# Designing a small binder for the ferric uptake regulation protein

How can a small protein cover an oily patch while also satisfying the charges around its rim? That is the problem at this site on the bacterial ferric uptake regulation protein, where aromatic and leucine side chains lie between basic residues and an acidic loop.

Target sequence: MARHGLKATRQRTLIFETFYAAGGHLSAEELLERVRLEDPKISQATVYRTLRLLTECGLAEARNFGDGQTRYEIASDEHHDHLICTECGRIEEFEDPEIEALQEKVARAHGFEMTYHKMELYGVCPECRSK

Starting binder, 94 residues: GPKVRRTITLTLRPDGADVDVEIEELDPDNPLTERERKFLRLEVRQLRRVANRPIVLAELRAHPEEWAEALRRAGESGDFIAIAMVIVNMPDNR

The two are predicted to dock like this:
């Protein structure tokens, strides 16, 4: 069977590789910038369509963080907390059981049973701190 | 480079109803770390979800030998991206 869209297939692969290597947490514009380092002619429309395809396939999720930007993450069933750089937008995922234990303790002290939490920590990443 | 330490195998079940995703660790003298296994389990769950979408199953049923060979080749590396891209690039996922 002849393969359709061999150029589009290669472009989709580059986009996904770039997205996955970054750990996700990119806007469509940031992903386009990075992909264009390798393929300068790739269109914005191709990047948007690929992100939509990855989202429909369950490989990506669009998320709104508290800084007002929509970013795409690698889809995951596991909960992760986030560190966000206010200077460059770098996002790191983390889990810390001592933090979760403290959150549960606080919730219980106020008569709550904690069922889930969201935590975003905003600061300056090591790269921006060393400028 | 290091030897391949794992494979990921996707198999359309004989009844065509779903796809099994299996891991095999290949090197008992250099086993995966617990962190590596955690990430691998996440990748396997993602592959299972994507491979079992009705559109993907329909394409696998329609061209079973072509896709079995493509998935086998991608899975030999143990590389999640290689396998995911076989699925993402199926004609009905444009």
């Amino acid at each position: 069977m002849a393969r359709h869209g061999l150029k589009a297939t290669r472009q989709r692969t580059l986009i996904f590789e770039t997205f996955y290597a970054a750990g996700g947490h990119l806007s469509a514009e940031e992903l386009l910038e990075r992909v264009r380092l390798e393929d300068p002619k790739i269109s914005q429309a191709t990047v948007y369509r690929t992100l939509r395809l990855l989202t429909e396939c369950g490989l990506a999720e669009a998320r709104n963080f508290g800084d007002g930007q929509t970013r795409y993450e690698i889809a995951s069933d596991e909960h992760h907390d986030h560190l966000i750089c206010t200077e460059c937008g770098r996002i790191e995922e983390f889990e810390d059981p001592e933090i979760e234990a403290l959150q549960e303790k606080v919730a219980r002290a106020h008569g709550f049973e904690m069922t889930y939490h969201k935590m975003e920590l905003y600061g300056v990443c090591p790269e921006c701190r060393s400028k | 480079g290091p030897k391949v330490r794992r494979t990921i195998t996707l198999t359309l079940r004989p009844d065509g109803a779903d796809v099994d995703v299996e891991i095999e660790e290949l090197d008992p003298d250099n086993p995966l770390t617990e962190r590596e296994r955690k990430f691998l389990r996440l990748e396997v769950r993602q592959l299972r979800r994507v491979a079992n979408r009705p559109i993907v199953l329909a394409e696998l049923r329609a061209h079973p030998e072509e896709w079995a060979e493509a998935l086998r080749r991608a899975g030999e590396s143990g590389d999640f991206i290689a396998i995911a891209m076989v699925i993402v690039n199926m004609p009905d996922n444009r």

The structures and binding effects here are all computed, so they are plausible estimates and not measurements.

Initially, binder helix 4 lies against target Arg12, Thr13, Phe16, Tyr20 and Leu53. Helix 1 reaches target Cys57, Leu59 and the acidic pair Asp77 and Glu78. Each step alters the parent sequence, meaning the best design so far. Swaps always refer to the binder.

## Step 1

Q: What do A17V, L42A, E43L and R53D do?

A: Predicted binding is weaker, so the parent stays. In the parent, Leu42 rests on target Glu78, Glu43 hydrogen-bonds to target Tyr20, Arg53 touches target Cys57, and Ala17 has no lasting contact. Leucine cannot keep that hydrogen bond, but the variant's placement is too uncertain to assign blame.

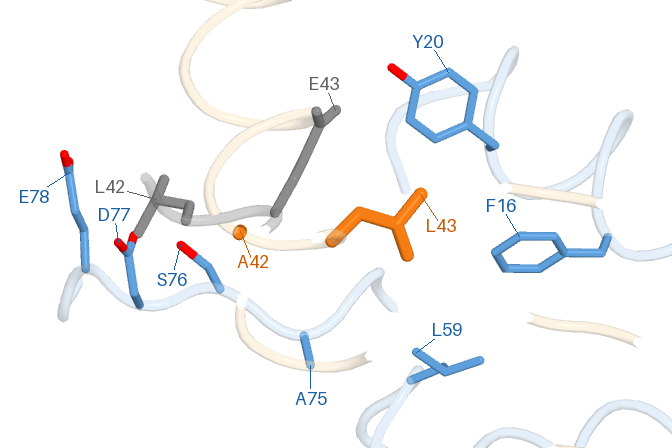
L42A and E43L near target Tyr20 and Glu78, with old side chains gray, new ones orange and target residues blue. These views use one predicted model apiece and draw its polar contacts as dashes; some don't hold up in repeat predictions, and the text doesn't count them.

## Step 2

Q: How do M85I and R94V fare?

A: This design is predicted to bind more tightly and becomes the parent. Near the chain's end, Val94 meets target Arg52, Leu53 and Glu56, where arginine had no steady partner. In helix 4, Ile85 keeps only target Thr13, losing methionine's reach to Arg12 and Phe16. The binder shifts, bringing its Phe39 onto target Tyr20 and Ile74 but breaking hydrogen bonds from helix 1. The new nonpolar contacts may outweigh those losses.

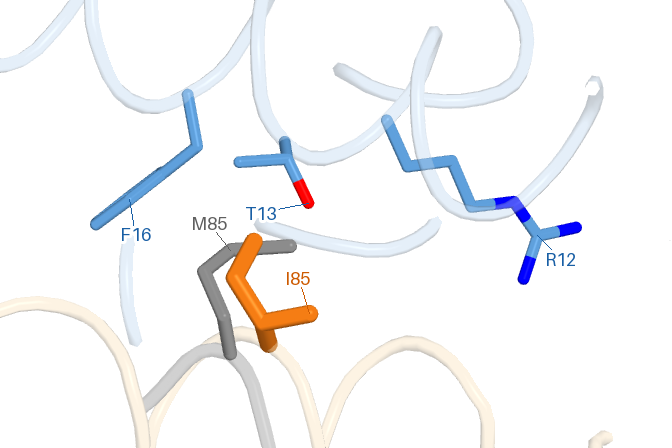
M85I beside target Arg12, Thr13 and Phe16.

## Step 3

Q: What follows from P2R, A68N, D92E and V94R?

A: They are expected to hurt and are dropped. Arg94 loses valine's contacts, and Glu92 only grazes target Leu53, which aspartate lay against. Positions 2 and 68 have no steady contact either way, so looser packing around target Leu53 is a plausible cause.

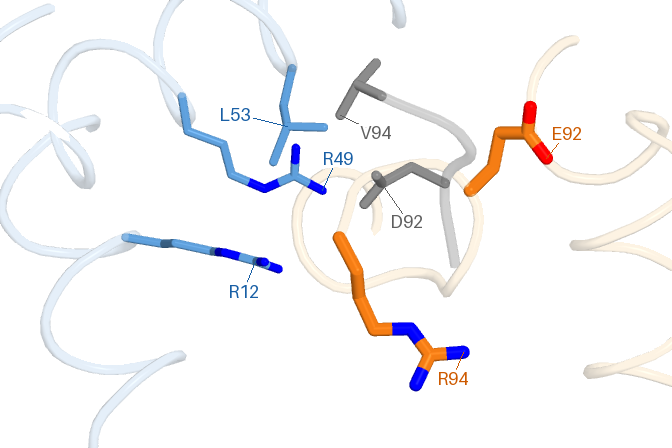
V94R and D92E near target Arg12, Arg49 and Leu53, with the old binder overlaid on the new pose.

## Step 4

Q: What about L42R with I85M?

A: Predicted binding is about level, and the parent stays. Met85 again spans target Arg12, Thr13 and Phe16, but Arg42 merely brushes target Ile74, whereas leucine covered target Leu59 and Ala75. The pose moves, restoring some helix 1 hydrogen bonds. Gains and losses may cancel.

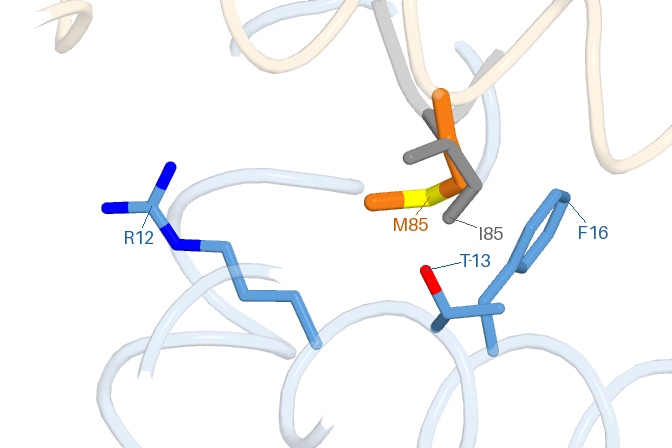
I85M with target Arg12, Thr13 and Phe16.

## Step 5

Q: How does the binder respond to Q46S, I85L, V86Q and V88I?

A: It is predicted to bind much more weakly, and the swaps are discarded. The parent's Gln46 lies on target Gly58 and Leu59, while Ile85, Val86 and Val88 meet target Thr13, Met1, and Arg12 and Leu54, respectively. Reshaping both helices may spoil the fit, though no reliable pose shows how.

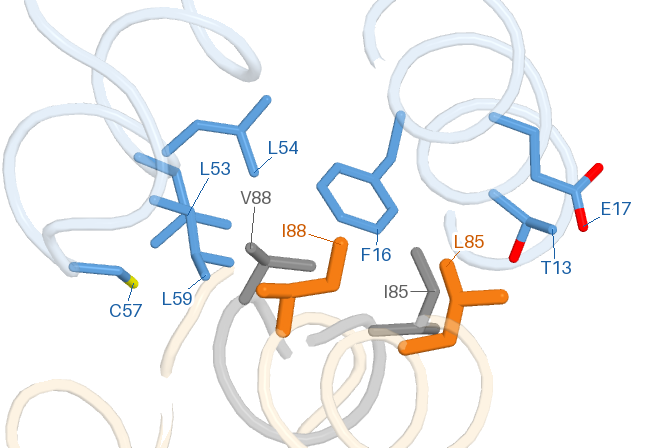
V88I and I85L near target Thr13, Phe16, Leu53 and Leu54.

## Step 6

Q: What happens with Q46M and V50I in helix 1?

A: Predicted binding is far weaker, so neither is kept. The parent's Gln46 and Val50 sit against target Cys57, Gly58 and Leu59. Both replacements are more hydrophobic, but oiliness evidently does not ensure a fit. Isoleucine might crowd this spot, although the variant's position is uncertain.

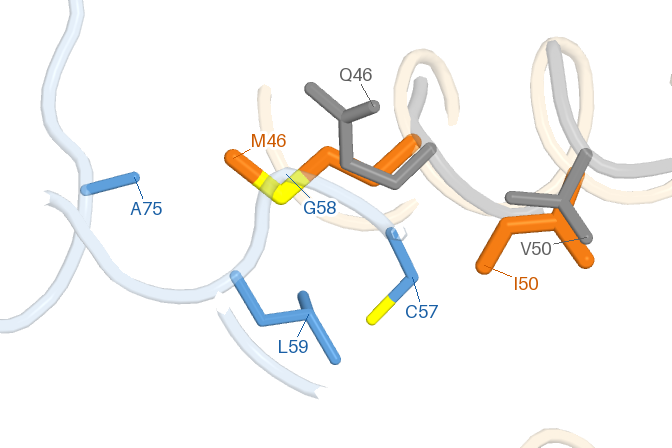
Q46M and V50I overlaid on the earlier pose, near target Cys57, Gly58 and Leu59.

## Step 7

Q: What comes of L42A, I85Q, D92E and V94R?

A: These are expected to hurt badly, and the parent stands. Alanine shortens the side chain covering target Leu59 and Ala75, glutamine makes the one on target Thr13 polar, and the other swaps alter residues on target Leu53. Lost nonpolar packing is a reasonable guess, with no dependable pose to confirm it.

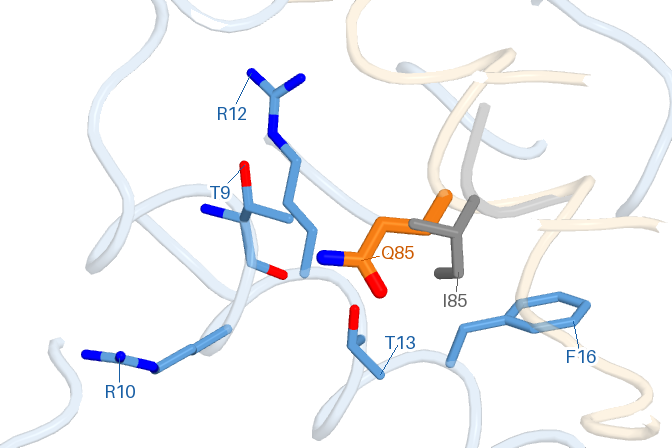
I85Q overlaid on the earlier pose, near target Arg12, Thr13 and Phe16.

## Step 8

Q: Where do R35Q, F39W, E43L and I81Y lead?

A: The variant is predicted to bind more weakly and is set aside. In the parent, Arg35 hydrogen-bonds to target Tyr20's backbone, Phe39 and Ile81 both contact target Phe16 and Tyr20, and Glu43 has no steady partner. Larger aromatics could overfill this shared patch, but the model cannot place the variant reliably.

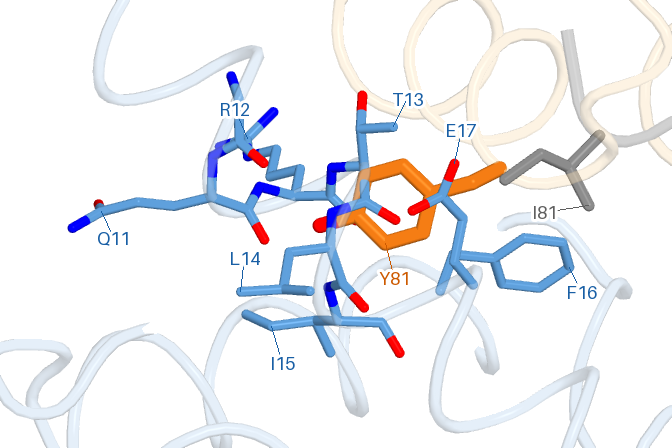
I81Y overlaid on the earlier pose, near target Thr13, Phe16 and Glu17.

## Step 9

Q: What is the effect of K38N and V94R?

A: Predicted binding weakens, so the parent remains. Neutral Asn38 in helix 1 loses lysine's salt bridge to target Glu78, and Arg94 gives up valine's packing around target Leu53. Binder Leu42 also slips off target Leu59. Any of these losses could contribute.

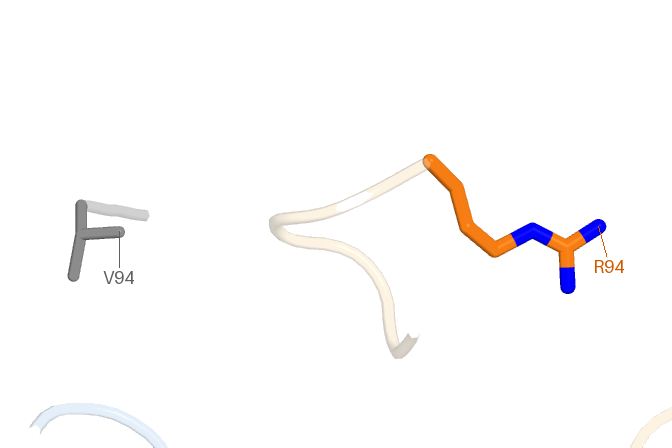
V94R with the old binder overlaid on the new pose and no target residue close enough to draw.

## Step 10

Q: How do Q46N, E66D, A70S and I81T turn out?

A: Predicted binding is much weaker, and none is retained. Threonine is smaller and more polar than Ile81, which covers target Phe16, Glu17 and Tyr20, so it may suit that patch poorly. Gln46, on target Gly58 and Leu59, and Ala70, on target Met1, change too. Without a trustworthy pose, the cause stays open.

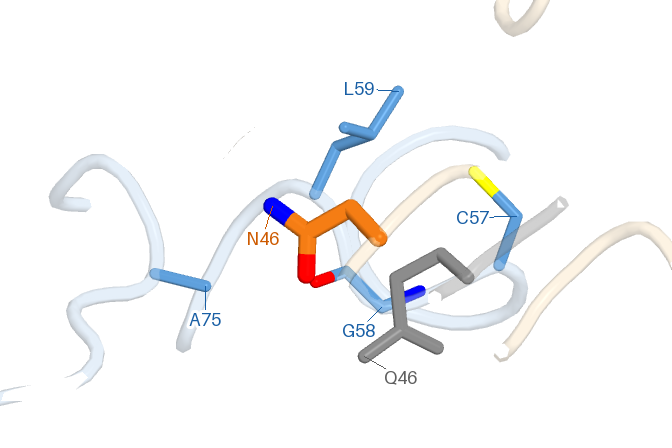
Q46N near target Gly58, Leu59 and Ala75.

## Step 11

Q: What do L42R, I85M, P91V and V94R do together?

A: They are expected to help, and this becomes the parent. In a shifted pose, Arg42 trades leucine's packing for a salt bridge to target Glu78, which binder Lys38 releases. Met85 spans target Arg12, Thr13 and Phe16. Val91 packs against target Leu53 and Cys57, where proline had no steady contact, while Arg94 loses valine's contacts.

L42R and I85M alone changed little in step 4, which points toward the other pair. Val91 may take over covering target Leu53, though it is never tested separately.

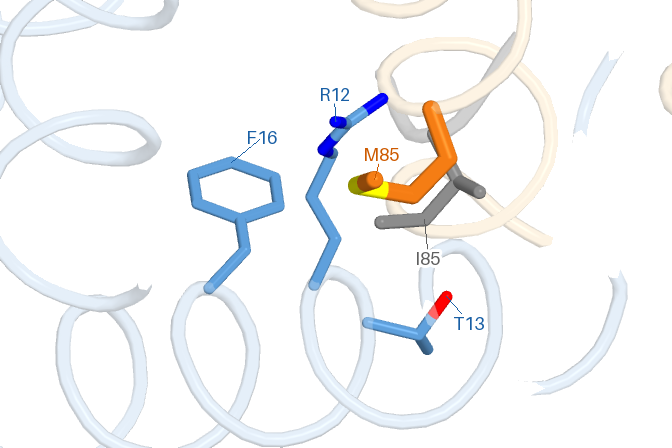
I85M next to target Arg12, Thr13 and Phe16.

## Step 12

Q: How do F39Y, E66D, F80W and D92S compare with the parent?

A: Predicted binding hardly changes, and they are not adopted. Tyr39 leaves target Tyr20, Trp80 keeps that ring but loses target Phe16, and Asp66 makes no steady contact. Ser92 stays on target Leu53 without aspartate's salt bridge to target Arg12. New contacts from binder Val56 and Ile87 to target Cys57 may compensate.

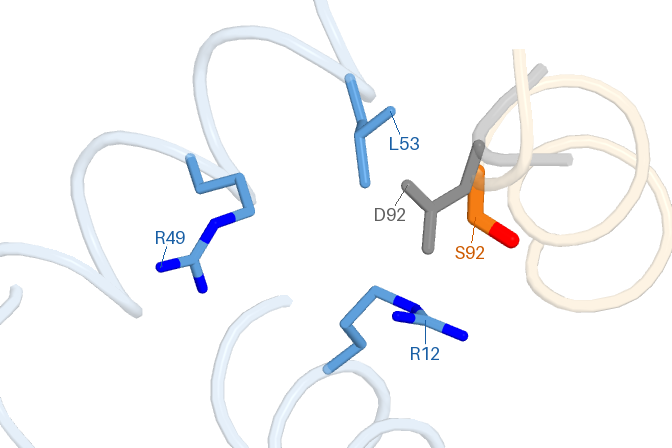
D92S near target Arg12, Arg49 and Leu53.

## Step 13

Q: What results from Q46N and V91I?

A: The variant is predicted to bind about as well, so the parent stays. Asn46 preserves glutamine's hydrogen bond to target Ala75's backbone. Ile91 keeps valine's contacts and adds target Glu56. Both swaps conserve the chemistry, suggesting that Q46N need not explain step 10, although the parent differs.

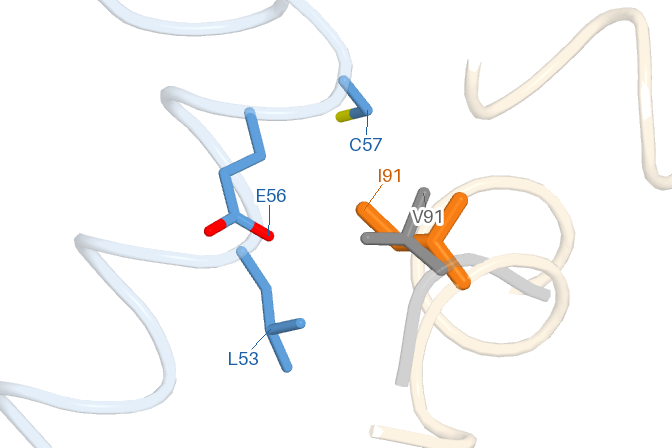
V91I against target Leu53, Glu56 and Cys57.

## Step 14

Q: What about Q46L, R49G, E59K and F80Y?

A: They are expected to hurt and are not kept. Gly49 loses arginine's salt bridge to target Asp77, and glycine tends to destabilize helices, making it a suspect. Leu46 exchanges the hydrogen bond to target Ala75 for packing. Tyr80 retains phenylalanine's contacts, and binder position 59 has none that persist.

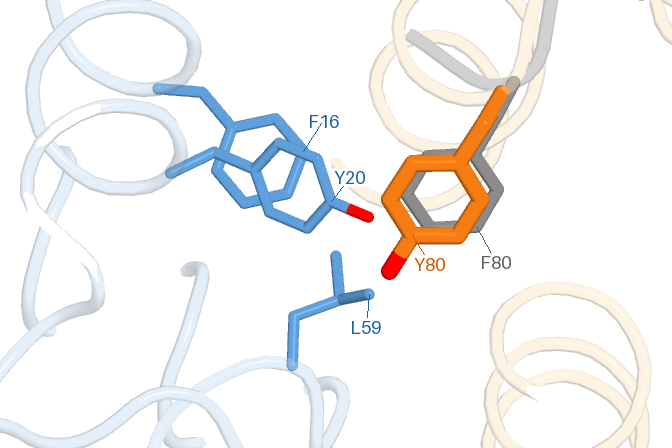
F80Y beside target Phe16, Tyr20 and Leu59.

## Step 15

Q: How do R42F and D92G affect the design?

A: Predicted binding is essentially unchanged, and the parent is retained. Phe42 gives up the salt bridge to target Glu78 and only skims nearby residues. Gly92 loses the one to target Arg12, but its backbone and binder Asn93 hydrogen-bond to that arginine instead. These salt bridges appear dispensable here, perhaps because water competes for exposed charges.

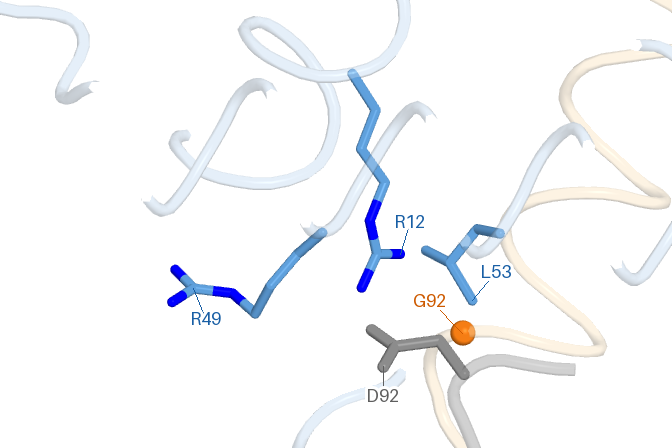
D92G near target Arg12, Arg49 and Leu53.

## Step 16

Q: What follows from Q46D, A84R, M85L and N93P?

A: The design is predicted to bind far more weakly and is discarded. Asp46 hydrogen-bonds to target Asp77's backbone instead of Ala75's, bringing like charges together. Arg84 puts a bulky, charged side chain where alanine met target Phe16 and Leu59, and binder Phe80 loses target Phe16 and Tyr20. Leu85 no longer reaches target Arg12, while position 93 stays marginal. Repulsion and crowding are both plausible causes.

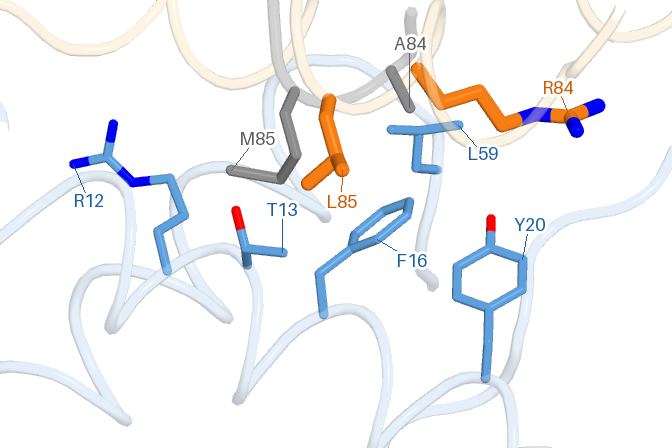
M85L and A84R near target Arg12, Thr13, Phe16 and Leu59.

## Step 17

Q: What happens with V50I, I55T, A84G and I87Q?

A: Predicted binding is much weaker, leaving the parent in place. Its Val50 fits against target Cys57 through Leu59, and Ala84 against target Phe16 and Leu59, while Ile55 and Ile87 make only glancing contact. Glycine removes packing and may loosen helix 4. V50I recurs from step 6, but again with other swaps and an unresolved pose.

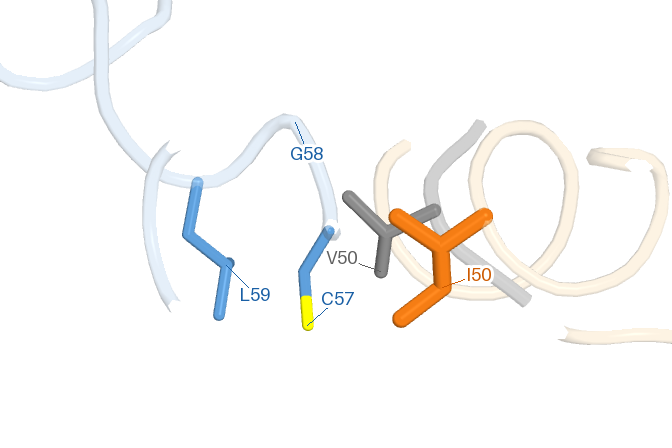
V50I overlaid on the earlier pose, beside target Cys57, Gly58 and Leu59.

## Step 18

Q: How do R42L, V50P, I87Y and D92E fare?

A: They are expected to hurt greatly and are dropped. Leucine cannot pair with target Glu78, tyrosine adds bulk near target Cys57, and glutamate lengthens the partner of target Arg12. Proline lacks a backbone NH and could distort helix 1 where it meets target Gly58. No credible pose emerges to test these ideas.

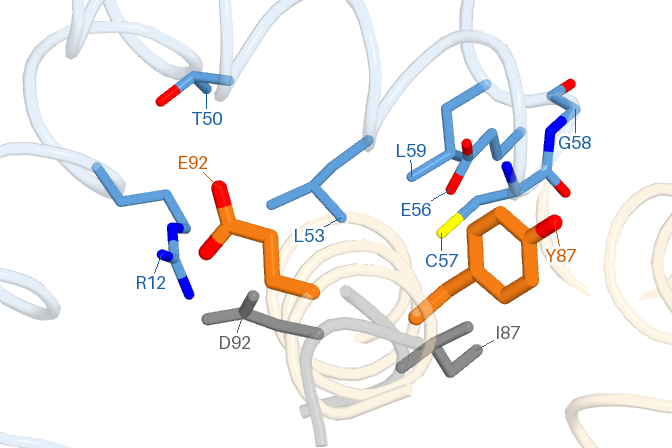
D92E and I87Y overlaid on the earlier pose, near target Arg12, Leu53 and Cys57.

## Step 19

Q: What comes of R37K, F39L, Q46L and R53N?

A: Predicted binding is stronger, and the swaps are carried forward. Leu46 replaces the hydrogen bond to target Ala75 with packing on Ala75 and Leu59, a natural setting for leucine. Asn53 keeps arginine's hydrogen bond to target Glu56's backbone. Leu39 only grazes target Tyr20, binder Glu43 now packs against that ring, and position 37 has no steady contact. Leu46 may contribute, but it also appears in step 14's weaker prediction, so no swap earns sole credit.

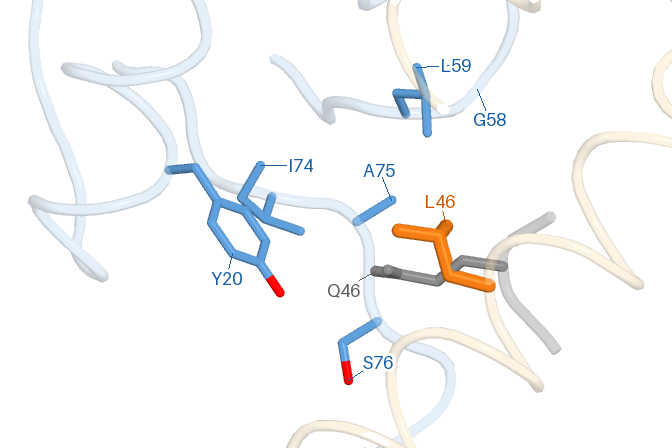
Q46L near target Gly58, Leu59 and Ala75.

## What this target wants

Step 19 gives the best design overall, with a confidently modelled interface and predicted binding far stronger than at the start. Its net changes are R37K, F39L, L42R, Q46L, R53N and P91V.

Final binder: GPKVRRTITLTLRPDGADVDVEIEELDPDNPLTEREKKLLRREVRLLRRVANNPIVLAELRAHPEEWAEALRRAGESGDFIAIAMVIVNMVDNR

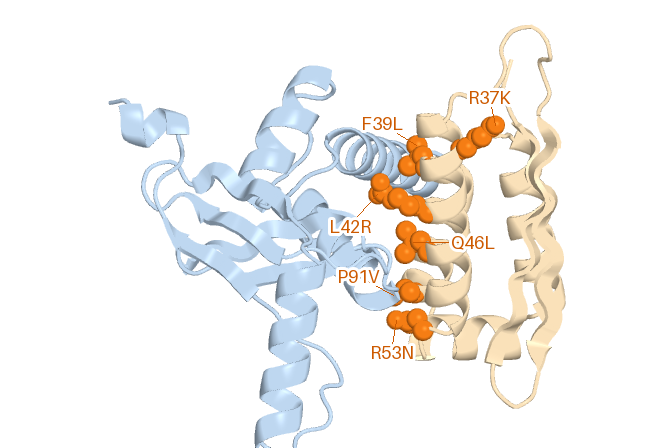
The final complex, with the target pale blue, the binder pale orange and side chains that differ from the start as orange spheres.

The predictions favor a closely fitted nonpolar face on binder helix 4. Aromatic Phe80, branched Ile81, small Ala84 and flexible Met85 cover the target's surface around Phe16 and Tyr20. Binder Ile87, Val88 and Val91 continue that face across target Leu53, Cys57 and Leu59. From helix 1, Leu46 and compact Val50 meet target Leu59 and its neighbors.

At the rim, they favor complementary polar groups: binder Arg45 and Arg49 toward the target's acidic loop, Glu43 at target Tyr20, Asn53 at target Glu56's backbone, and Asn89 at target Arg12. Binder positions 42 and 92 appear more forgiving.

The predictions discourage an acid at binder position 46, isoleucine or proline at 50, glycine at 49 or 84, arginine at 84, and threonine or tyrosine at 81. Each warning comes from combined swaps, so it remains an inference about the individual residue.